# A nanobody against a Lar family restriction alleviation protein

The surface covered by the nanobody ran across a short pair of strands, neighbouring helices and an acidic loop near the C-terminus of its target, a Lar family restriction alleviation protein from Pseudomonadota. All structures and binding effects described here were computed, and none was measured.

Target sequence: MAKYQCPVCGFPELREAPYSDGHGSFEICQCCGFQFGVSDNDCNVTFDEWKRVWVARGMPWESSDYLKPAGWNPKEQLKIAGLWDFET

Starting nanobody: QVQLQESGGGLVQAGGSLRLSCAVSGIPLSSYHYYWYRQAPGKQRELVAIIYRDGVTLYADSAKGRFTISRDNTKNTVYLQMDNLKPEDTAVYYCNAQTNSSSYWGQGTQVTVSS

Computed backbone of the complex, before any changes:
């Protein structure tokens, strides 16, 4: 029942640690769609690059399998995670 | 019954082009991300390209500038256009569909690029 924070968008309920023993989990973040070990390792997309694209697109909820949490605020999620750096 | 069926492989000269198709049934095309992977003899399976359900595409370095992933929702089909093919592109190519909870694979189609 461990829960992990997404290093891209701050979503707090990843089911697996993004990396273990140098290997990505292959989990697709429900919130932002980053896939650990694939987007970065196979496609050379950094966390910050994906975050900036996701924010520019209006921070859409990614998953077709899971509903976004009630009251979900993606900007606040980023701020709580220390990942919001778009002001000034 | 989810089925992903690849087609369009074959023998082609270096510098040539092929278009692979992945016919999808049993799932809504628009709800999944689609991947092309390939596996050459004696090598591990490697990613080639991704198309996200919202249309965003990503490519492995080996494919950038030469390969294009796309889809046609009216035909329930995902495509891989391969241009300027090289002998090192010789492999079995696999279509894969994923969500957060599901993953489905096709049976693969052989691509052979002769020099």
């Amino acid at each position: 029942m461990a829960k992990y924070q997404c290093p891209v968008c701050g979503f707090p309920e990843l089911r697996e640690a993004p990396y273990s023993d140098g290997h990505g989990s292959f989990e697709i973040c429900q919130c932002c769609g980053f896939q650990f070990g694939v987007s970065d390792n196979d496609c050379n997309v950094t966390f910050d690059e994906w975050k900036r694209v996701w924010v520019a697109r209006g921070m859409p909820w990614e998953s077709s399998d899971y509903l976004k949490p009630a009251g979900w605020n993606p900007k606040e999620q980023l701020k709580i995670a220390g990942l919001w750096d778009f002001e000034t | 019954q989810v089925q992903l069926q690849e087609s369009g492989g074959g023998l082609v000269q270096a510098g040539g082009s092929l278009r692979l198709s992945c016919a999808v049934s049993g799932i809504p095309l628009s709800s999944y991300h689609y991947y092309w992977y390939r596996q050459a003899p004696g090598k591990q399976r490697e990613l080639v390209a991704i198309i996200y359900r919202d249309g965003v595409t990503l490519y492995a370095d080996s494919a950038k500038g030469r390969f294009t992933i796309s889809r046609d929702n009216t035909k329930n089909t995902v495509y891989l256009q391969m241009d300027n093919l090289k002998p090192e592109d010789t492999a079995v190519y696999y279509c894969n569909a994923q969500t957060n909870s599901s993953s489905y694979w096709g049976q693969g189609t052989q691509v052979t690029v002769s020099s």

Residues are numbered sequentially along each chain, without an antibody numbering scheme. In the starting model, the binder's CDR2 lay against the target's helices, around Cys43, Trp50 and Arg57. CDR1 and CDR3 shared the target's strand residue Gln35 and its loop from Glu62 to Tyr66. Each step mutated the running best and was compared with it.

## The acidic loop and the strands

S101L rendered the binder more potent at binding the target in the prediction. In CDR3, Ser101 had hydrogen-bonded to the target's Asp65 through both backbone and side chain. Leucine kept the backbone bond and lay against Asp65 and Tyr66. Covering that surface was probably worth more than a hydroxyl bond that water could also supply. This design became the running best.

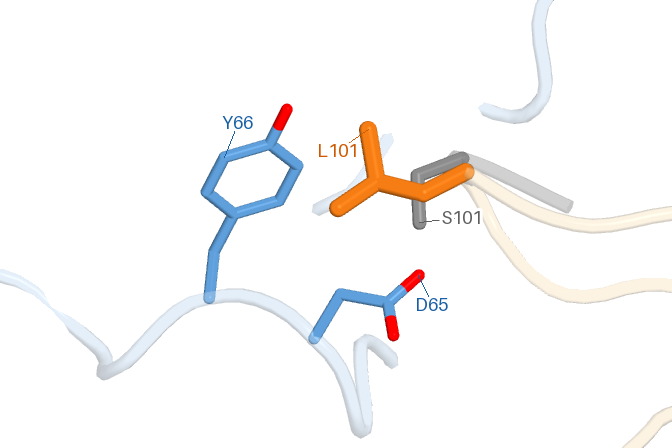
S101L beside the target's Asp65 and Tyr66, with the old side chain gray, the new one orange and target residues blue. The close-ups each come from a single predicted structure, whose polar contacts are dashed; the discussion ignores those that don't recur across predictions.

As for Y52D, the binder ended up with far worse predicted binding. Tyr52 of CDR2 had rested on the target's Gly33 and Trp50 and hydrogen-bonded to Ser39 and the Gly33 backbone. The variant could not be placed reliably, but a carboxylate would plausibly be costly to bury beside a tryptophan on an acidic target.

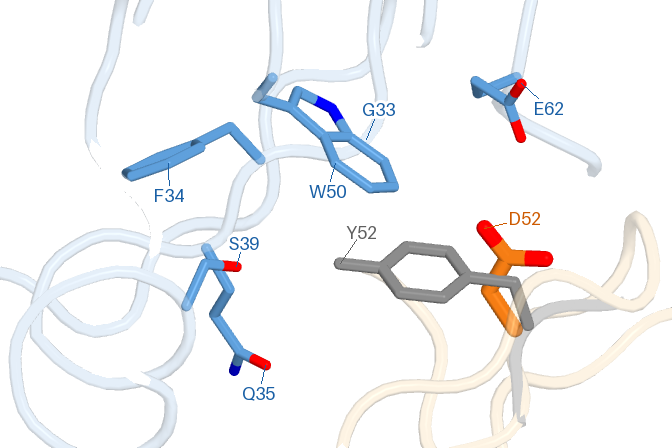
Y52D laid onto the earlier design's pose, near the target's Gly33, Ser39, Trp50 and Glu62.

With Q98L, the binder was expected to bind much less readily. The amide of Gln98 in CDR3 had hydrogen-bonded to the target's Gln35, which leucine cannot do. A nonpolar group may have suited this polar spot poorly, although the model gave no dependable arrangement in which to check.

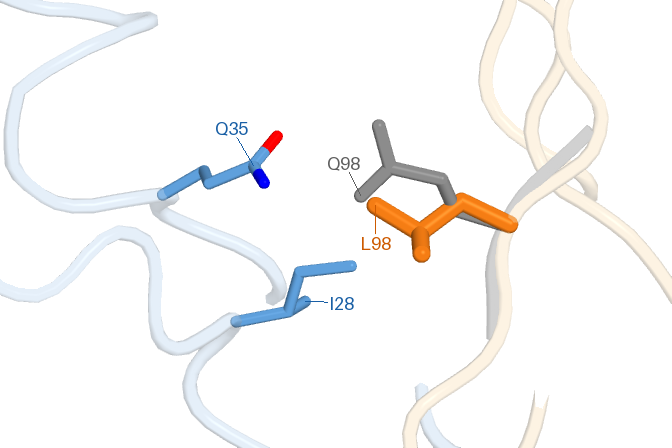
Q98L laid onto the earlier design's pose, beside the target's Ile28 and Gln35.

## The helical face and its border

R53Y and L58Y together made the binder far less potent in the model. In CDR2, Arg53 had hydrogen-bonded to the backbone of the target's Glu62 and Ser63, while Leu58 had nestled among Ser39, Cys43, Val45 and Trp50. Tyrosine may have lacked the hydrogen-bond donors for the first site or crowded the second. The variant's placement was uncertain, and neither mutation could be singled out.

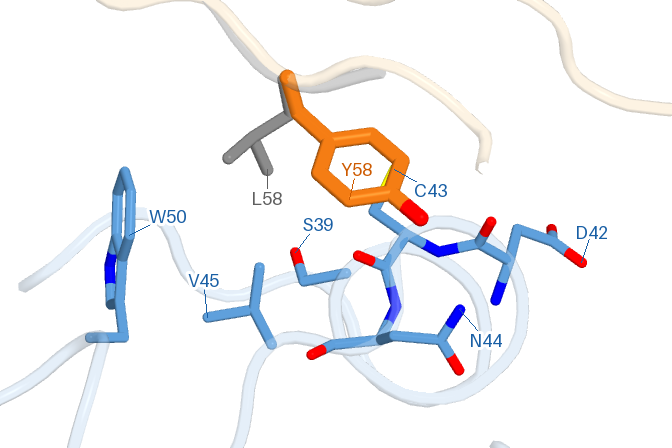
L58Y laid onto the earlier design's pose, among the target's Ser39, Cys43, Val45 and Trp50.

After Y59W, the binder was predicted to bind about as well as before. Both rings at this CDR2 position only grazed the target's Asp42 and Cys43, so the larger one had little to gain. Tyr59 was retained.

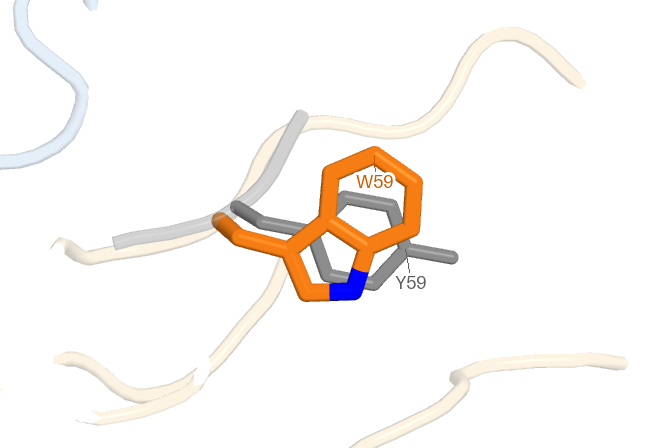
Y59W, with no target residue close enough to be drawn.

Carrying D54T, the binder engaged the target less readily in the prediction. Asp54 of CDR2 had formed a salt bridge with the target's Arg57, though it also sat near the like-charged Glu62. Threonine offered Arg57 only a neutral hydrogen bond, and the binder's Tyr52 lost its contacts with the target's Gly33. Either loss may have outweighed the relief from repulsion.

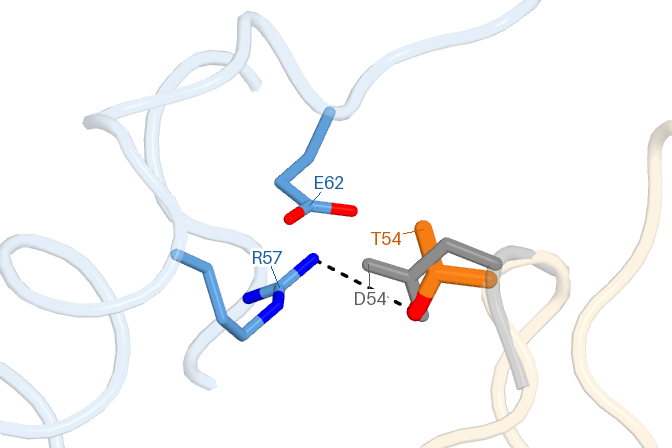
D54T beside the target's Arg57 and Glu62.

## Between the strands and the helices

H33F raised the binder's predicted potency. In the running best, His33 of CDR1 had only brushed the target's Ile28, whereas phenylalanine pressed against both Ile28 and Gly33. Glycine leaves the backbone exposed, and a flat, nonpolar ring probably covered this patch better. The mutation joined S101L in the running best.

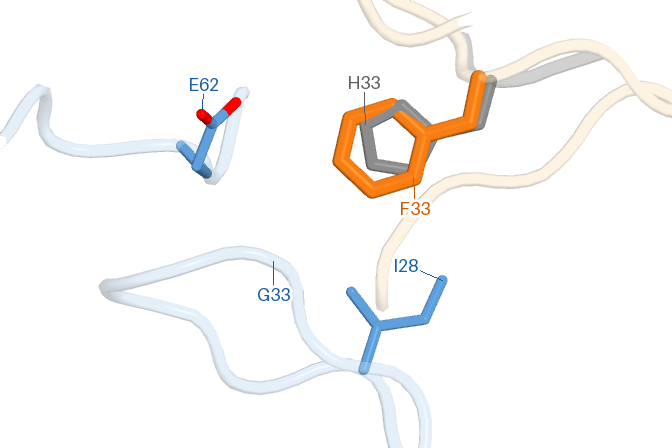
H33F beside the target's Ile28, Gly33 and Glu62.

With Y52F and D54E combined, the binder ended up binding worse in the model. Phe52 still lay on the target's Gly33 and Trp50, but had no hydroxyl to bond to the Gly33 backbone. Glu54 kept the salt bridge to the target's Arg57 and remained close to Glu62. The missing bond was a plausible cause, but the longer acid could also have contributed.

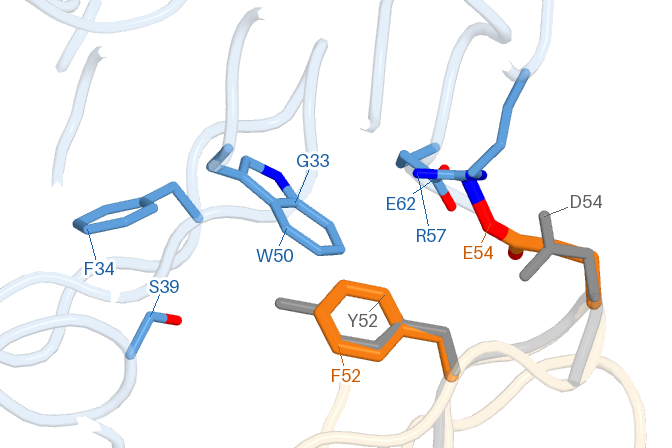
Y52F and D54E near the target's Gly33, Trp50, Arg57 and Glu62.

Given F33V, the binder was expected to bind less readily. Valine no longer reached the target's Ile28 and Gly33, and hardly met Glu62. The target's Gln35 also lost its packing with the binder's Tyr35 and its hydrogen bond to Gln98. Position 33 apparently needed reach as well as hydrophobic surface.

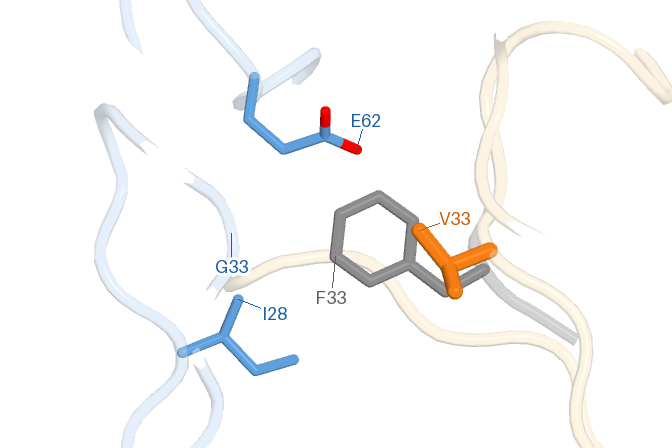
F33V near the target's Ile28, Gly33 and Glu62.

## The edge of CDR2 and the strand contacts

Y59P left the binder far less potent by prediction. Proline, like tyrosine, had almost no contact with the target, and the binder's Asp61 even gained a backbone hydrogen bond to the target's Asp42. The contacts did not explain the loss. Proline may have disturbed the binder's own strand, since it restricts the backbone and lacks an amide hydrogen.

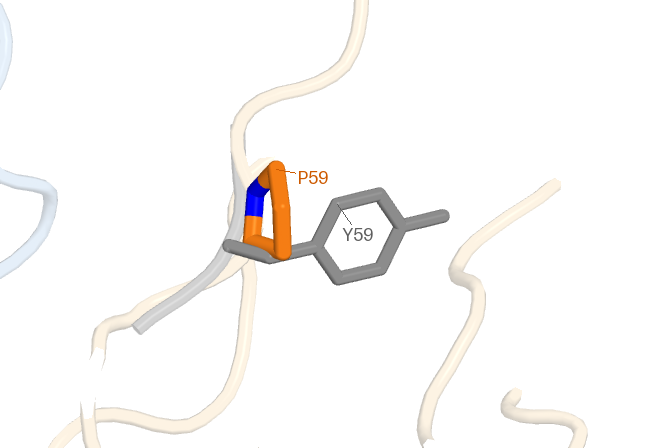
Y59P, with no target residue near enough to be shown.

As for Y35R with Y59R, modelled binding ended up worse. The binder's Arg35 kept a hydrogen bond to the target's Gln35 but lost the packing that tyrosine had supplied, while Arg59 stayed peripheral. The binder's Phe33 and Tyr52 also lost contacts with the target's Gly33, as did Ile50 with Cys43. This suggested a wider loosening, attributable to neither mutation alone.

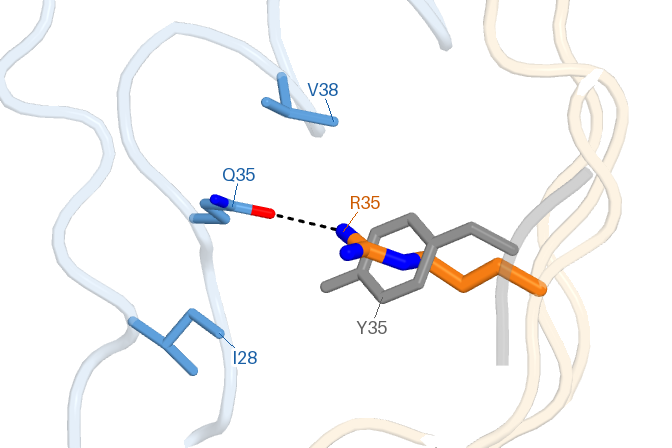
Y35R beside the target's Ile28, Gln35 and Val38.

## The tip of CDR2 and its neighbours

Bearing D54Y and V56L, the binder was computed to bind less readily. Tyr54 gave up the salt bridge to the target's Arg57 and settled against Pro60 and Glu62. Leu56 kept the contact with the target's Trp50 but exchanged Arg57 for Val53. The new packing apparently did not repay the loss of both contacts with the arginine.

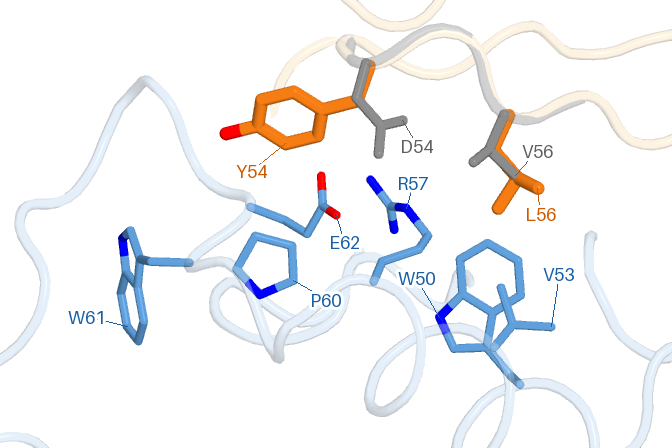
D54Y and V56L among the target's Trp50, Val53, Arg57, Pro60 and Glu62.

D54L with T99G rendered the binder neither more nor less potent in the prediction. Leu54 traded the salt bridge for contact with the target's Pro60, and Gly99 in CDR3 lost threonine's hydrogen bond to the target's Asp65. The binder's Gln98 moved from the target's Gln35 to Ile28. Gains and losses may have cancelled, but these polar bonds were evidently dispensable in this combination. Neither mutation was kept.

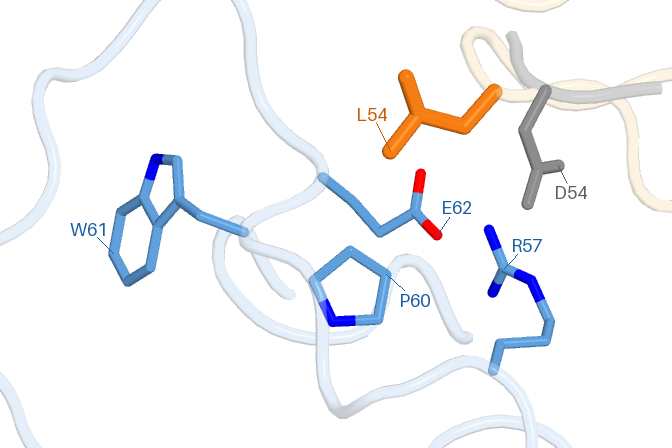
D54L near the target's Arg57, Pro60 and Glu62.

With F33R and Y52V together, the binder ended up with better predicted binding. Arg33 kept the packing on the target's Ile28, hydrogen-bonded to the Gly33 backbone and formed a salt bridge with Glu62. Val52 retained only the contact with the target's Trp50. Arginine thus took over the backbone bond once made by Tyr52, and the smaller valine may have made room for it. The pair entered the running best together.

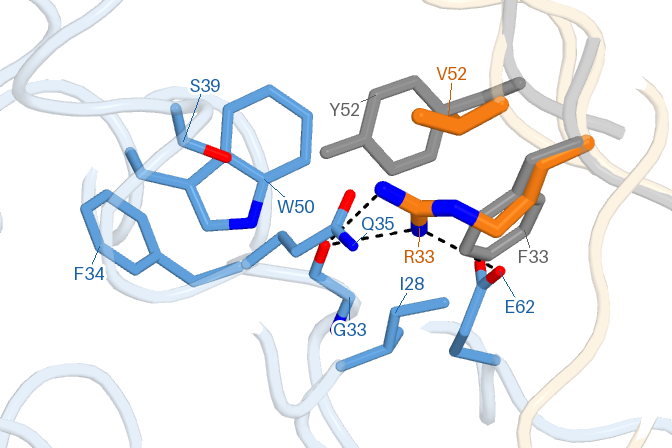
F33R and Y52V among the target's Ile28, Gly33, Trp50 and Glu62.

Once R33Y was introduced, the binder was expected to bind far less readily. Tyrosine still touched the target's Ile28 and bonded to the Gly33 backbone, but the packing and salt bridge with Glu62 disappeared. The binder's Arg53 also lost its bond to the target's Ser63 backbone. With valine at position 52, pairing with the glutamate appeared to matter greatly.

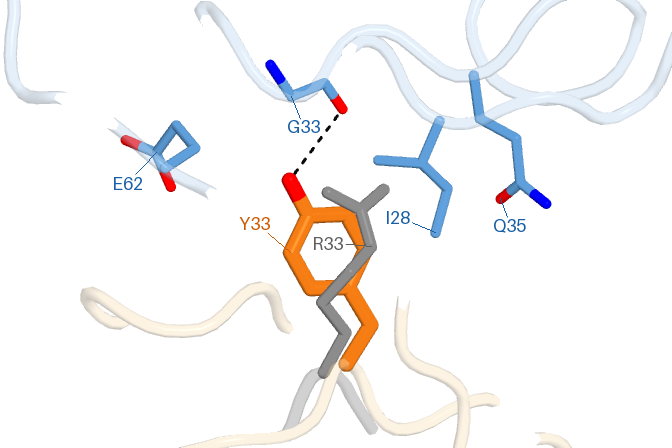
R33Y beside the target's Ile28, Gly33, Gln35 and Glu62.

## Along the acidic loop

T99R left the binder's predicted potency about the same. Arginine replaced threonine's hydrogen bond to the target's Asp65 with packing and a salt bridge. Meanwhile the binder's Val52 lost contact with the target's Trp50, and Arg53 lost its bond to Ser63. Those losses may have offset the new ion pair, and Thr99 stayed.

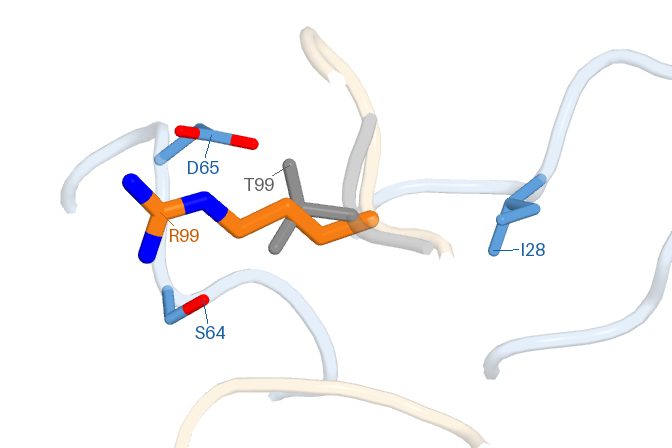
T99R near the target's Ile28, Ser64 and Asp65.

As for L101R, the binder ended up binding about as well as before in the model. Arginine kept the backbone bond to the target's Asp65 and the packing on Asp65 and Tyr66, without forming a salt bridge. Its aliphatic stem probably did the same work as leucine, which was retained.

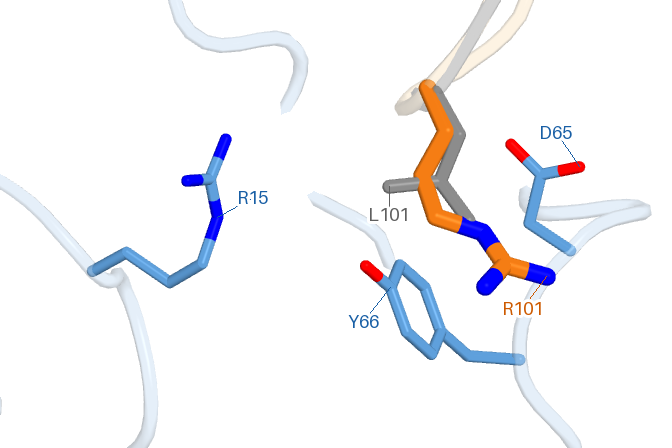
L101R near the target's Arg15, Asp65 and Tyr66.

With S31N, the binder was predicted to bind as before. This CDR1 position held the target's Ser64 through a backbone hydrogen bond, which either residue could make. Asparagine added some packing on Ser64 to no evident benefit and was not adopted.

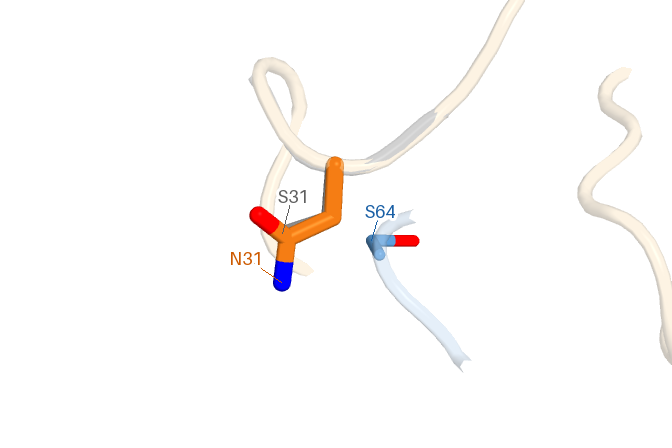
S31N beside the target's Ser64.

## The assembled interface

The best design overall differed from the start by H33R, Y52V and S101L. It was predicted to bind far better than the starting nanobody, and its interface was modelled with confidence.

Final nanobody: QVQLQESGGGLVQAGGSLRLSCAVSGIPLSSYRYYWYRQAPGKQRELVAIIVRDGVTLYADSAKGRFTISRDNTKNTVYLQMDNLKPEDTAVYYCNAQTNLSSYWGQGTQVTVSS

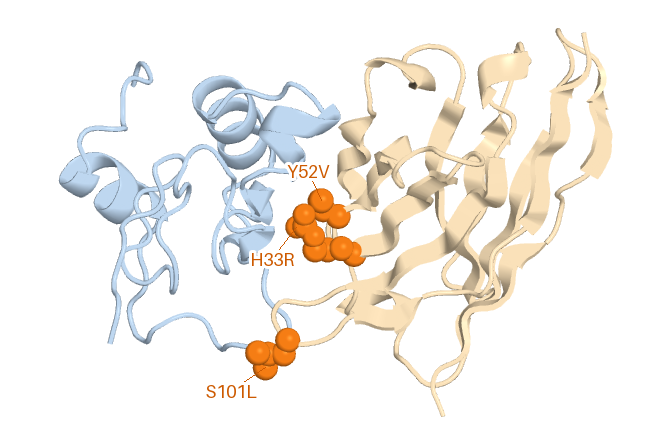
The whole final complex, with the target pale blue, the binder pale orange and the side chains that differ from the start as orange spheres.

## What the target wanted from a binder

The predictions favored arginine at binder position 33, where one side chain could cover the target's Ile28, bond to the Gly33 backbone and pair with Glu62. It was accompanied by a small, nonpolar valine at position 52 against the target's Trp50. At binder position 101, they favored a side chain long enough to lie on the target's Asp65 and Tyr66, with leucine and arginine serving about equally.

The rest of the modelled interface rested on inherited residues. The binder's Tyr35 and Gln98 met the target's Gln35, while Ile50, Val56 and Leu58 covered the nonpolar patch around Cys43 and Trp50. The binder's Arg53 and the unmutated Asn100 bonded to the acidic loop. Asp54, facing the target's Arg57, was worth keeping, though it was replaceable in one combination. Binder positions 31 and 99 tolerated the changes tried without gain.

The predictions argued most strongly against an acid at binder position 52, leucine at 98, proline at 59, tyrosines at both 53 and 58, and tyrosine in place of Arg33 beside Val52. A short side chain such as valine at position 33 was also disfavored. Positive charge appeared to help where it combined an ion pair with packing and a backbone bond, whereas arginines placed elsewhere on this acidic surface brought no predicted gain.